# Side-chain replacements in a minibinder against endoribonuclease YbeY

The target is endoribonuclease YbeY from Alphaproteobacteria.

Target sequence: MRSNYKINIFLENKKWLNKKIFNSKKIMEYYFKSLATMAIKECLLKPKFKKFRNVKININLILSDDNFLKKLNTNFLNKKKSTNVLSFPNENFFKKKENFLGEIYLSYELCKKEAKKFKMNEKQRSGHLIIHGILHLFGFNHETKKDEKKMIAVESKILNFLGINYY

Starting minibinder sequence: SKRRSLVRLQVEYFEIVLENLGLRRDPVGQRIYRAFVRSARRALRRARSLRELQRALARPEARHVEKLERYVER

Co-folded model of the target and the binder:
């Protein structure tokens, strides 16, 4: 039962409503919500998150653009953020049992550019970025080879079933 | 086994899709879901490797998801 997960989608740039990618806003929303939900469930399978498996989890997914993400990097993030997705975890979710896990910002332009670079369509790339962002909200990272391997294992498990081949 | 895990994940994803499209209790949505599950179980029985199973699941998944999308867009 997935009633514990609320994925709030904020359409901050209408370029995300590209009919070549998604037939409607409803189709775009179910796609992003379904991938985010799947990613949350896979993260919760890890033993360290056992006590959060029945907790209500809310996230904000902001469908934005390069200009806004550049402003965020300049104003709020120091050096680690030159990525196509920005994740802002809410530390109080893990420390104080708040229901809000955090926010994920996507850039339409960077998503489009990377889809071309990695030879996939924009639907596939945006799906990967959402899964990646969710993993960051749960504290996954790729700072070491070991950490990267753990993160890739979770990501590839979901992406392979959605037709996004990473192996 | 990894093959059974793959099918279980695909079925779970389909259930999530049904819920997010508002079709969990919808008879047409349930019919499409059950058709996918039958197709996935058939692929599991016939495939001899994980790679072969992945290939065998891709088209049925895409086709049945497309049916759900067309149904909700009506």
């Amino acid at each position: 039962m997935r009633s514990n997960y609320k994925i709030n989608i904020f359409l901050e740039n209408k370029k995300w409503l590209n009919k070549k990618i998604f037939n409607s806003k409803k189709i775009m929303e179910y796609y992003f919500k379904s991938l985010a939900t799947m990613a949350i469930k896979e993260c919760l399978l890890k033993p360290k998150f056992k006590k959060f498996r029945n907790v209500k989890i809310n996230i904000n997914l902001i469908l934005s653009d390069d200009n806004f993400l550049k402003k965020l990097n300049t104003n709020f993030l120091n050096k680690k953020k030159s990525t196509n997705v920005l994740s802002f975890p809410n530390e109080n979710f893990f420390k104080k049992k708040e229901n809000f896990l955090g926010e994920i910002y996507l850039s339409y332009e960077l998503c489009k550019k990377e889809a071309k670079k990695f030879k996939m369509n924009e639907k596939q790339r945006s799906g990967h970025l959402i899964i990646h962002g969710i993993l960051h909200l749960f504290g996954f990272n790729h700072e070491t080879k070991k950490d990267e391997k753990k993160m890739i294992a979770v990501e590839s498990k979901i992406l392979n079933f959605l037709g996004i081949n990473y192996y | 086994s990894k093959r059974r895990s793959l099918v279980r994940l695909q079925v779970e994803y389909f259930e999530i899709v049904l819920e997010n499209l508002g079709l969990r209790r919808d008879p047409v949505g349930q019919r499409i879901y059950r058709a996918f599950v039958r197709s996935a179980r058939r692929a599991l029985r016939r495939a001899r490797s994980l790679r072969e199973l992945q290939r065998a699941l891709a088209r049925p998944e895409a086709r049945h998801v497309e049916k759900l999308e067309r149904y909700v867009e009506r």

All structures and changes in binding described here are computed, and none has been checked by experiment.

## Helix 1 and the end of helix 3

As a result of L6Y and E73Q, predicted affinity falls far below that of the starting design. Binder L6 originally has no steady target contact, while E73 hydrogen-bonds to target S24 and rests against target I27. The variant cannot be placed reliably on the target, so the effects of the two replacements cannot be traced. The starting design remains the current lead.

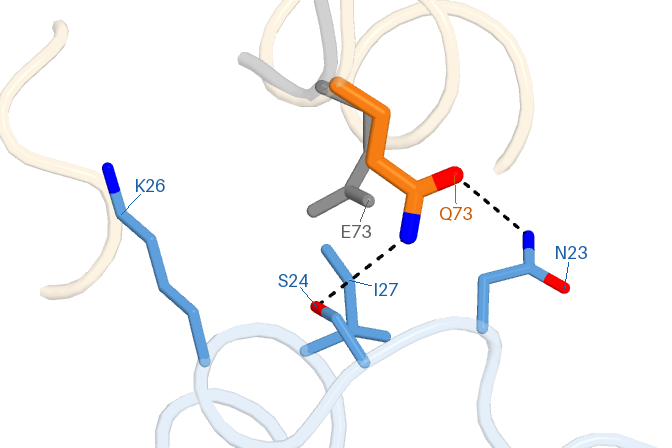
Binder E73Q, with the old side chain in gray, the new one in orange and target N23, S24, K26 and I27 in blue. Throughout, dashed lines are the polar contacts of just the one model drawn; a bond that most other predictions lack is treated as absent in the text.

The pair N20V and L21M seems to help binding in the model. Binder position 20 trades a hydrogen bond to target S34 for packing against target Y30 and K33, and M21 meets Y30 as the leucine did. Binder V72 also reaches Y30, while V17 loses touch with it and E69 loses its hydrogen bond to it. Nonpolar cover for this ring may explain the gain, though neither replacement is isolated. Both are carried forward.

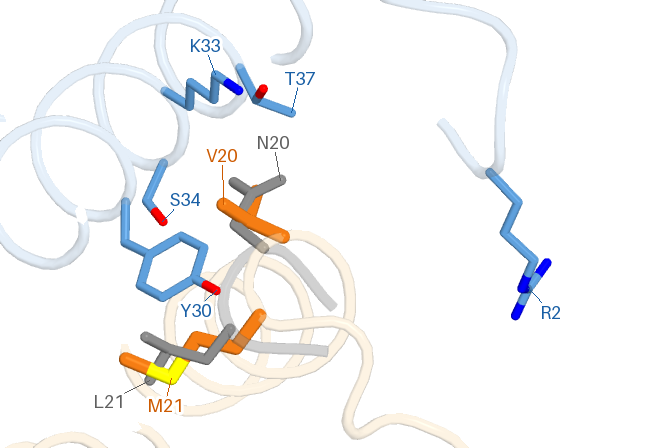
Binder N20V and L21M beside target Y30, K33 and S34.

After Q10F and S39G, predicted affinity for the target is higher. Binder F10 lies against target F161, as the glutamine did, and position 39 in helix 2 makes no steady contact in either form. Nearby, binder L6 gains target N160, and binder R8 and L9 reach target E42, the arginine through a salt bridge. Pairing two aromatic rings is a plausible cause, but a contribution from the glycine cannot be excluded. This variant becomes the current lead.

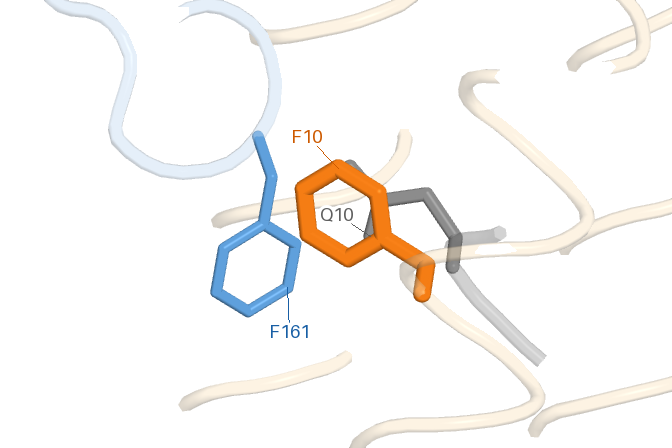
Binder Q10F beside target F161.

## Contacts near the target's two termini

Q54R with E73L leaves the design an equally good binder by prediction. Binder Q54 hydrogen-bonds to the backbone of target F161, and arginine extends this to the backbones of N160 and L162. Binder L73 gives up the hydrogen bond to target S24 and lies against target K26 and I27. The changes may offset each other or may both matter little, and neither is kept.

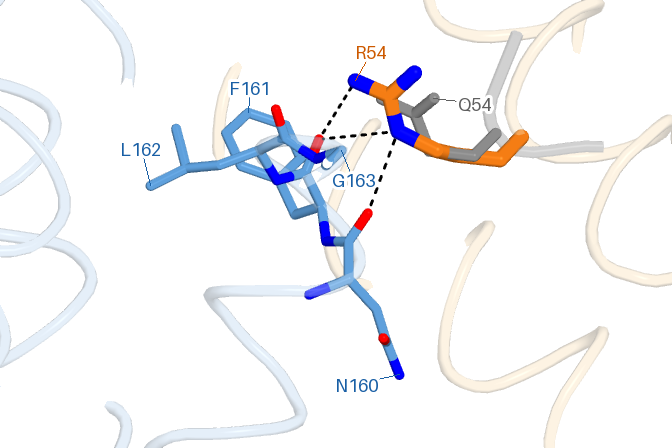
Binder Q54R with target N160, F161, L162 and G163.

With E19D, the modelled interface is likely equal to that of the current lead. Binder E19 touches target R2 and S3 and hydrogen-bonds to the S3 backbone, whereas the shorter aspartate only grazes S3. These particular contacts therefore appear dispensable, at least while the negative charge remains. The lead keeps E19.

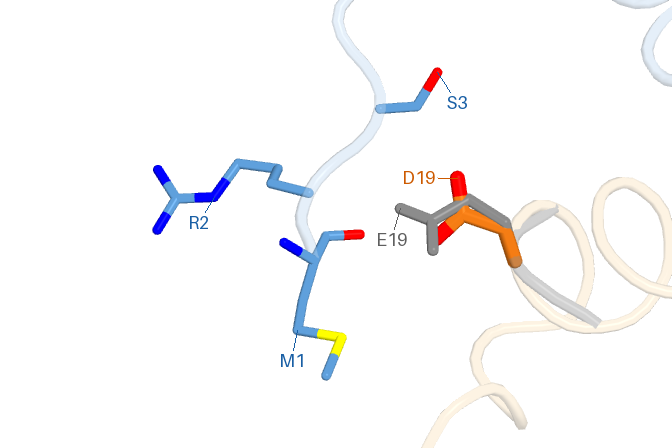
Binder E19D near target M1, R2 and S3.

As a result of S5A and F10Y, computed affinity decreases. Binder position 5 loses a faint contact with target K157. Binder Y10 still sits against target F161 and adds a hydrogen bond to its backbone, but binder Q54 loses its own bond there, and L6 parts from target N160 and F161. The added hydroxyl may displace existing interactions, although its effect is not separated from that of S5A. Both are discarded.

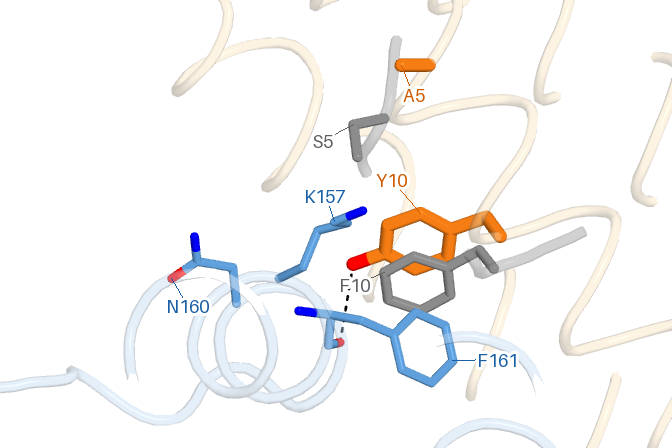
Binder F10Y and S5A with target K157, N160 and F161.

F10M together with E73V seems to hurt predicted binding severely. Binder M10 retains contact with target F161, and binder V73 retains target I27 without the hydrogen bond to S24. Binder Q54 loses target F161 and G163, and the salt bridge from binder R8 disappears. Since the earlier variant carrying L73 tolerates loss of the S24 bond, the missing ring at position 10 or the poor helix propensity of valine is a likelier cause. The current lead stands.

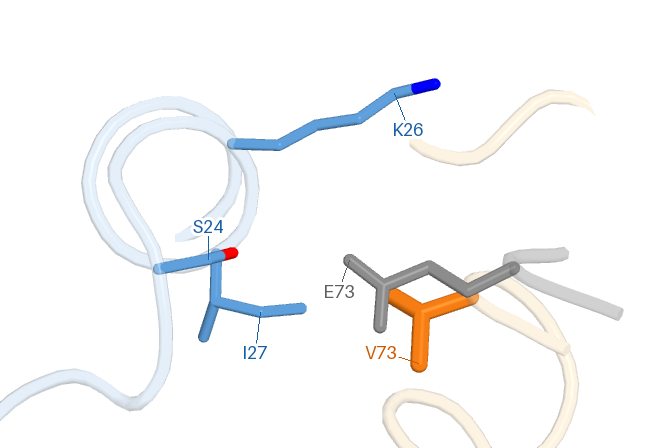
Binder E73V beside target S24, K26 and I27.

After E19L, predicted affinity is far lower. No dependable bound arrangement emerges, so the fate of the contacts with target R2 and S3 is unknown. Aspartate gives up most of those contacts without penalty, which suggests that binder position 19 needs an acidic or at least polar group, perhaps because target R2 is close. The leucine is dropped.

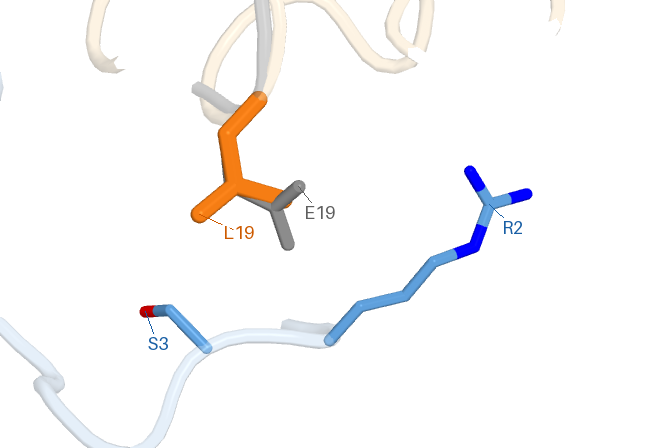
Binder E19L, overlaid on the earlier design's pose, with target R2 and S3.

## The surface around target M38, E42 and F161

F10I leaves the design a weaker binder in the model. Isoleucine still touches target F161, but binder L6 loses target N160, and binder R8 and L9 lose target E42. New contacts from binder E12 and V72 do not compensate. This single replacement shows that phenylalanine is preferred, probably because a broad, flat ring fits the site better than a compact branched chain. F10 stays.

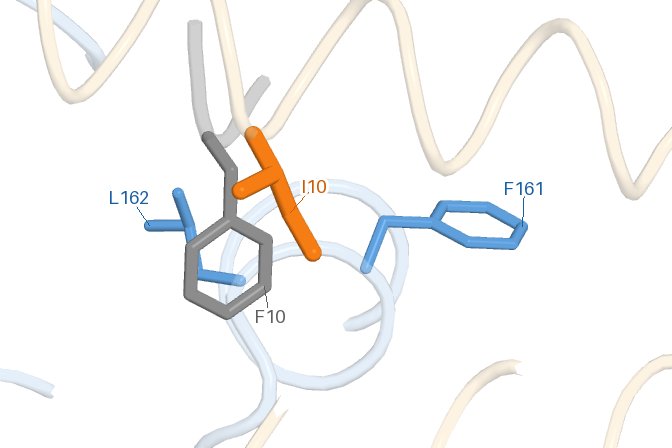
Binder F10I with target F161 and L162.

The predicted interface with R8K is likely as good as that of the current lead. Binder R8 forms a salt bridge with target E42 but also lies near the like charge of target K157, while lysine makes no steady contact. Attraction and repulsion may roughly cancel, or the bridge may simply be worth little. The replacement is not adopted.

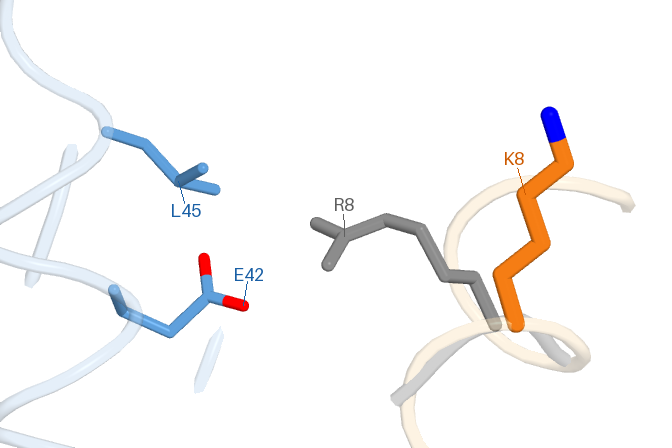
Binder R8K near target E42 and L45.

As a result of Y13R and V20N, expected affinity drops sharply. In the current lead, binder Y13 nestles against target S34, M38 and F161, and binder V20 against target Y30 and K33. The variant has no trustworthy placement for comparison. A charge in the largely nonpolar site of Y13 is probably costly, and N20 reverses part of an earlier favorable pair, but their shares are unknown. Neither is kept.

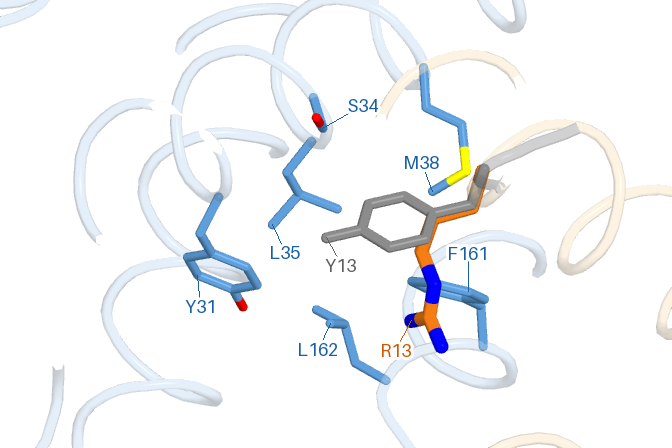
Binder Y13R, overlaid on the earlier design's pose, among target Y31, S34, L35, M38, F161 and L162.

E12M with Q54N appears to do great harm to modelled binding. Binder M12 removes a negative charge from beside target E42 and packs against target M38, which would ordinarily seem helpful. The shorter N54, however, only brushes target N160, losing the backbone bond to F161 and the contact with G163. Binder L6 and R8 lose contacts too. A looser hold on the end of the target's last helix may be responsible, and the pair is rejected.

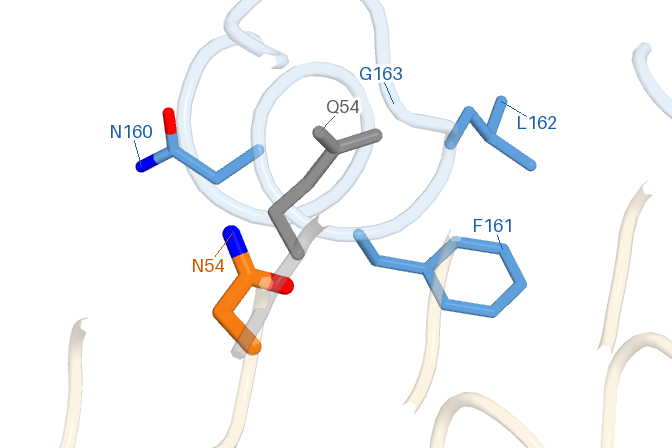
Binder Q54N with target N160, F161, L162 and G163.

After L9M and V17E, computed affinity is lower. Binder L9 contacts target M38, E42, K157 and F161, whereas M9 only skims the last two. Binder position 17 goes from a light touch on target S34 to packing against M38. The binder shifts, bringing its Y13 to target E42 and I158 and its E61 to target F161, while L6 and R8 lose contacts. A carboxylate beside nonpolar M38 may be the liability. The lead is unchanged.

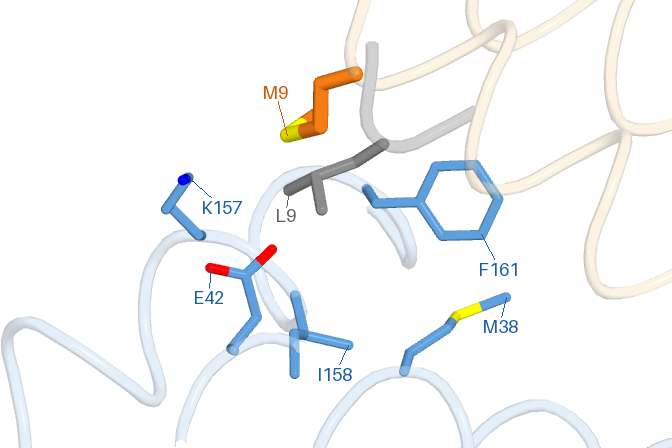
Binder L9M among target M38, E42, K157, I158 and F161.

## Along the target helices bearing Y30 and F161

V20I leaves predicted binding about as strong as before. Isoleucine keeps target Y30 and K33 and adds S34, while binder E73 loses target S24 and I27. The extra carbon is accommodated without net benefit, and V20 is retained.

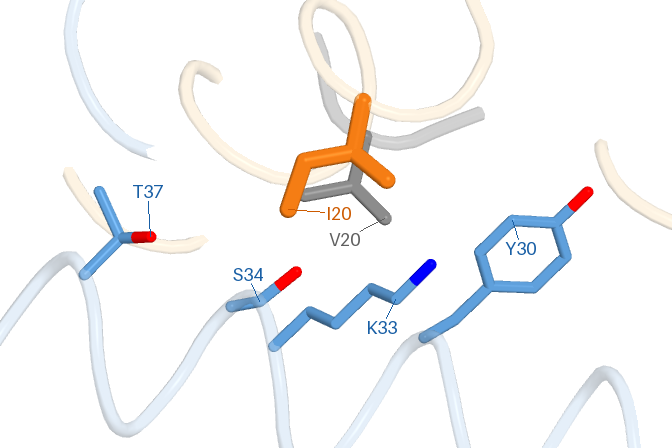
Binder V20I with target Y30, K33, S34 and T37.

With R8Y and L9M, the computed interface is likely on a par with the current lead. Binder Y8 has no steady contact, again suggesting that the salt bridge to target E42 is expendable. Binder M9 here keeps all the leucine's partners and adds target I158. Its tolerance in this setting points toward V17E as the cause of the earlier decline. Neither replacement is carried forward.

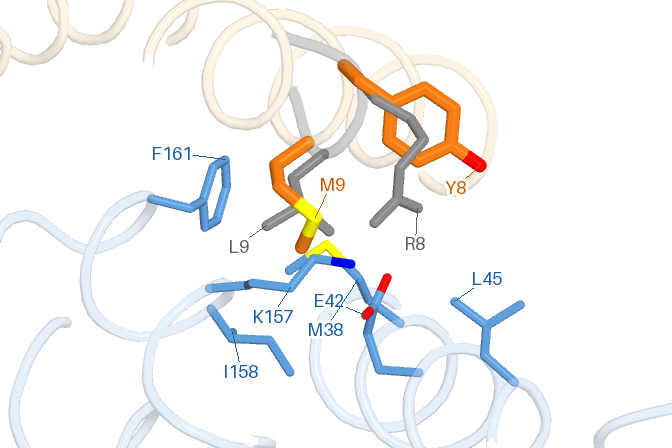
Binder L9M and R8Y with target M38, E42, L45, K157, I158 and F161.

As a result of E61R, predicted affinity increases. Binder E61 in helix 3 has no steady contact, whereas arginine lies against target F161 and L162 and hydrogen-bonds to both backbones. The C-terminal end of a helix exposes carbonyl oxygens, which probably suit a positive hydrogen-bond donor better than a carboxylate. The binder also shifts: its F10 gains target N160 and its Y13 bonds to target E42, while L6 loses target N160 and F161 and R8 loses its salt bridge. This variant becomes the current lead.

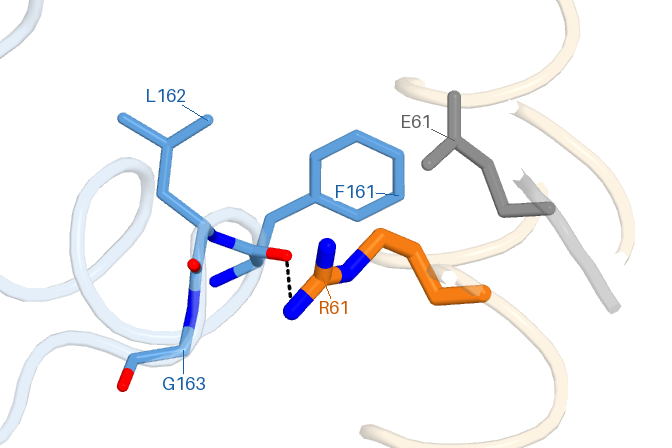
Binder E61R beside target F161, L162 and G163.

On this background, V20I seems binding-neutral in the prediction. Binder V20 now reaches target Y30, K33 and S34, and isoleucine contacts the same residues, so the added bulk finds no new partner. Valine is kept.

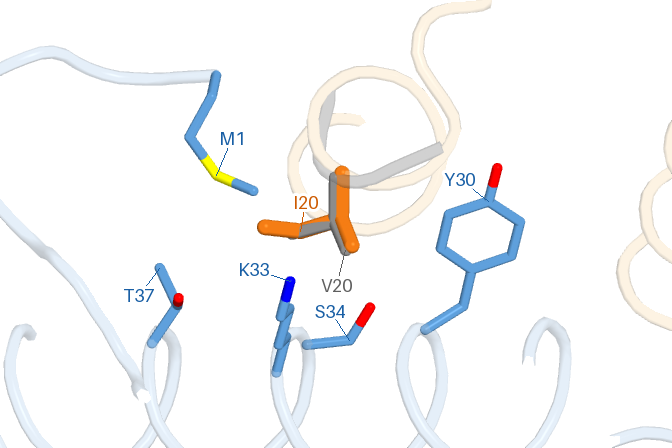
Binder V20I with target M1, Y30, K33, S34 and T37.

## The whole interface

The best design carries Q10F, N20V, L21M, S39G and E61R. It is predicted to bind far better than the starting design, and its interface is modelled with confidence.

Final sequence: SKRRSLVRLFVEYFEIVLEVMGLRRDPVGQRIYRAFVRGARRALRRARSLRELQRALARPRARHVEKLERYVER

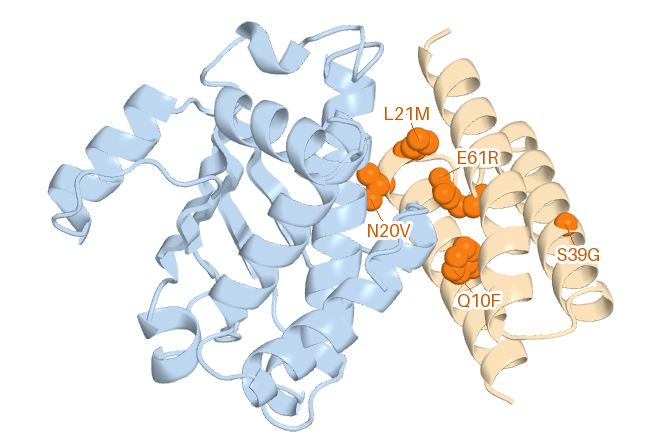
The final complex, with the target in pale blue, the binder in pale orange and side chains that differ from the start as orange spheres.

The predictions favor a largely nonpolar face on binder helix 1, running from target F161 across M38 to Y30. At binder position 10, phenylalanine outperforms isoleucine, and paired variants with tyrosine or methionine also fare worse. Binder Y13 spans target M38, I158 and F161 while bonding to E42, supported by binder L9, I16 and V17. Near target Y30, valine and isoleucine serve equally at binder position 20, alongside M21.

On helix 3, the clearest preference is for arginine over glutamate at binder position 61, where a long, positive donor reaches the backbone of target F161 and L162. Binder E69, V72 and E73 meet the target between S24 and Y30, and E69 forms a salt bridge with target K123, though their individual worth is not established.

The predictions favor keeping an acid at binder position 19 and disfavor leucine there. On the weaker evidence of paired replacements, they also argue against arginine at position 13, glutamate at 17 and a shortened side chain at 54. Position 8 is permissive, and its salt bridge to target E42 need not be preserved.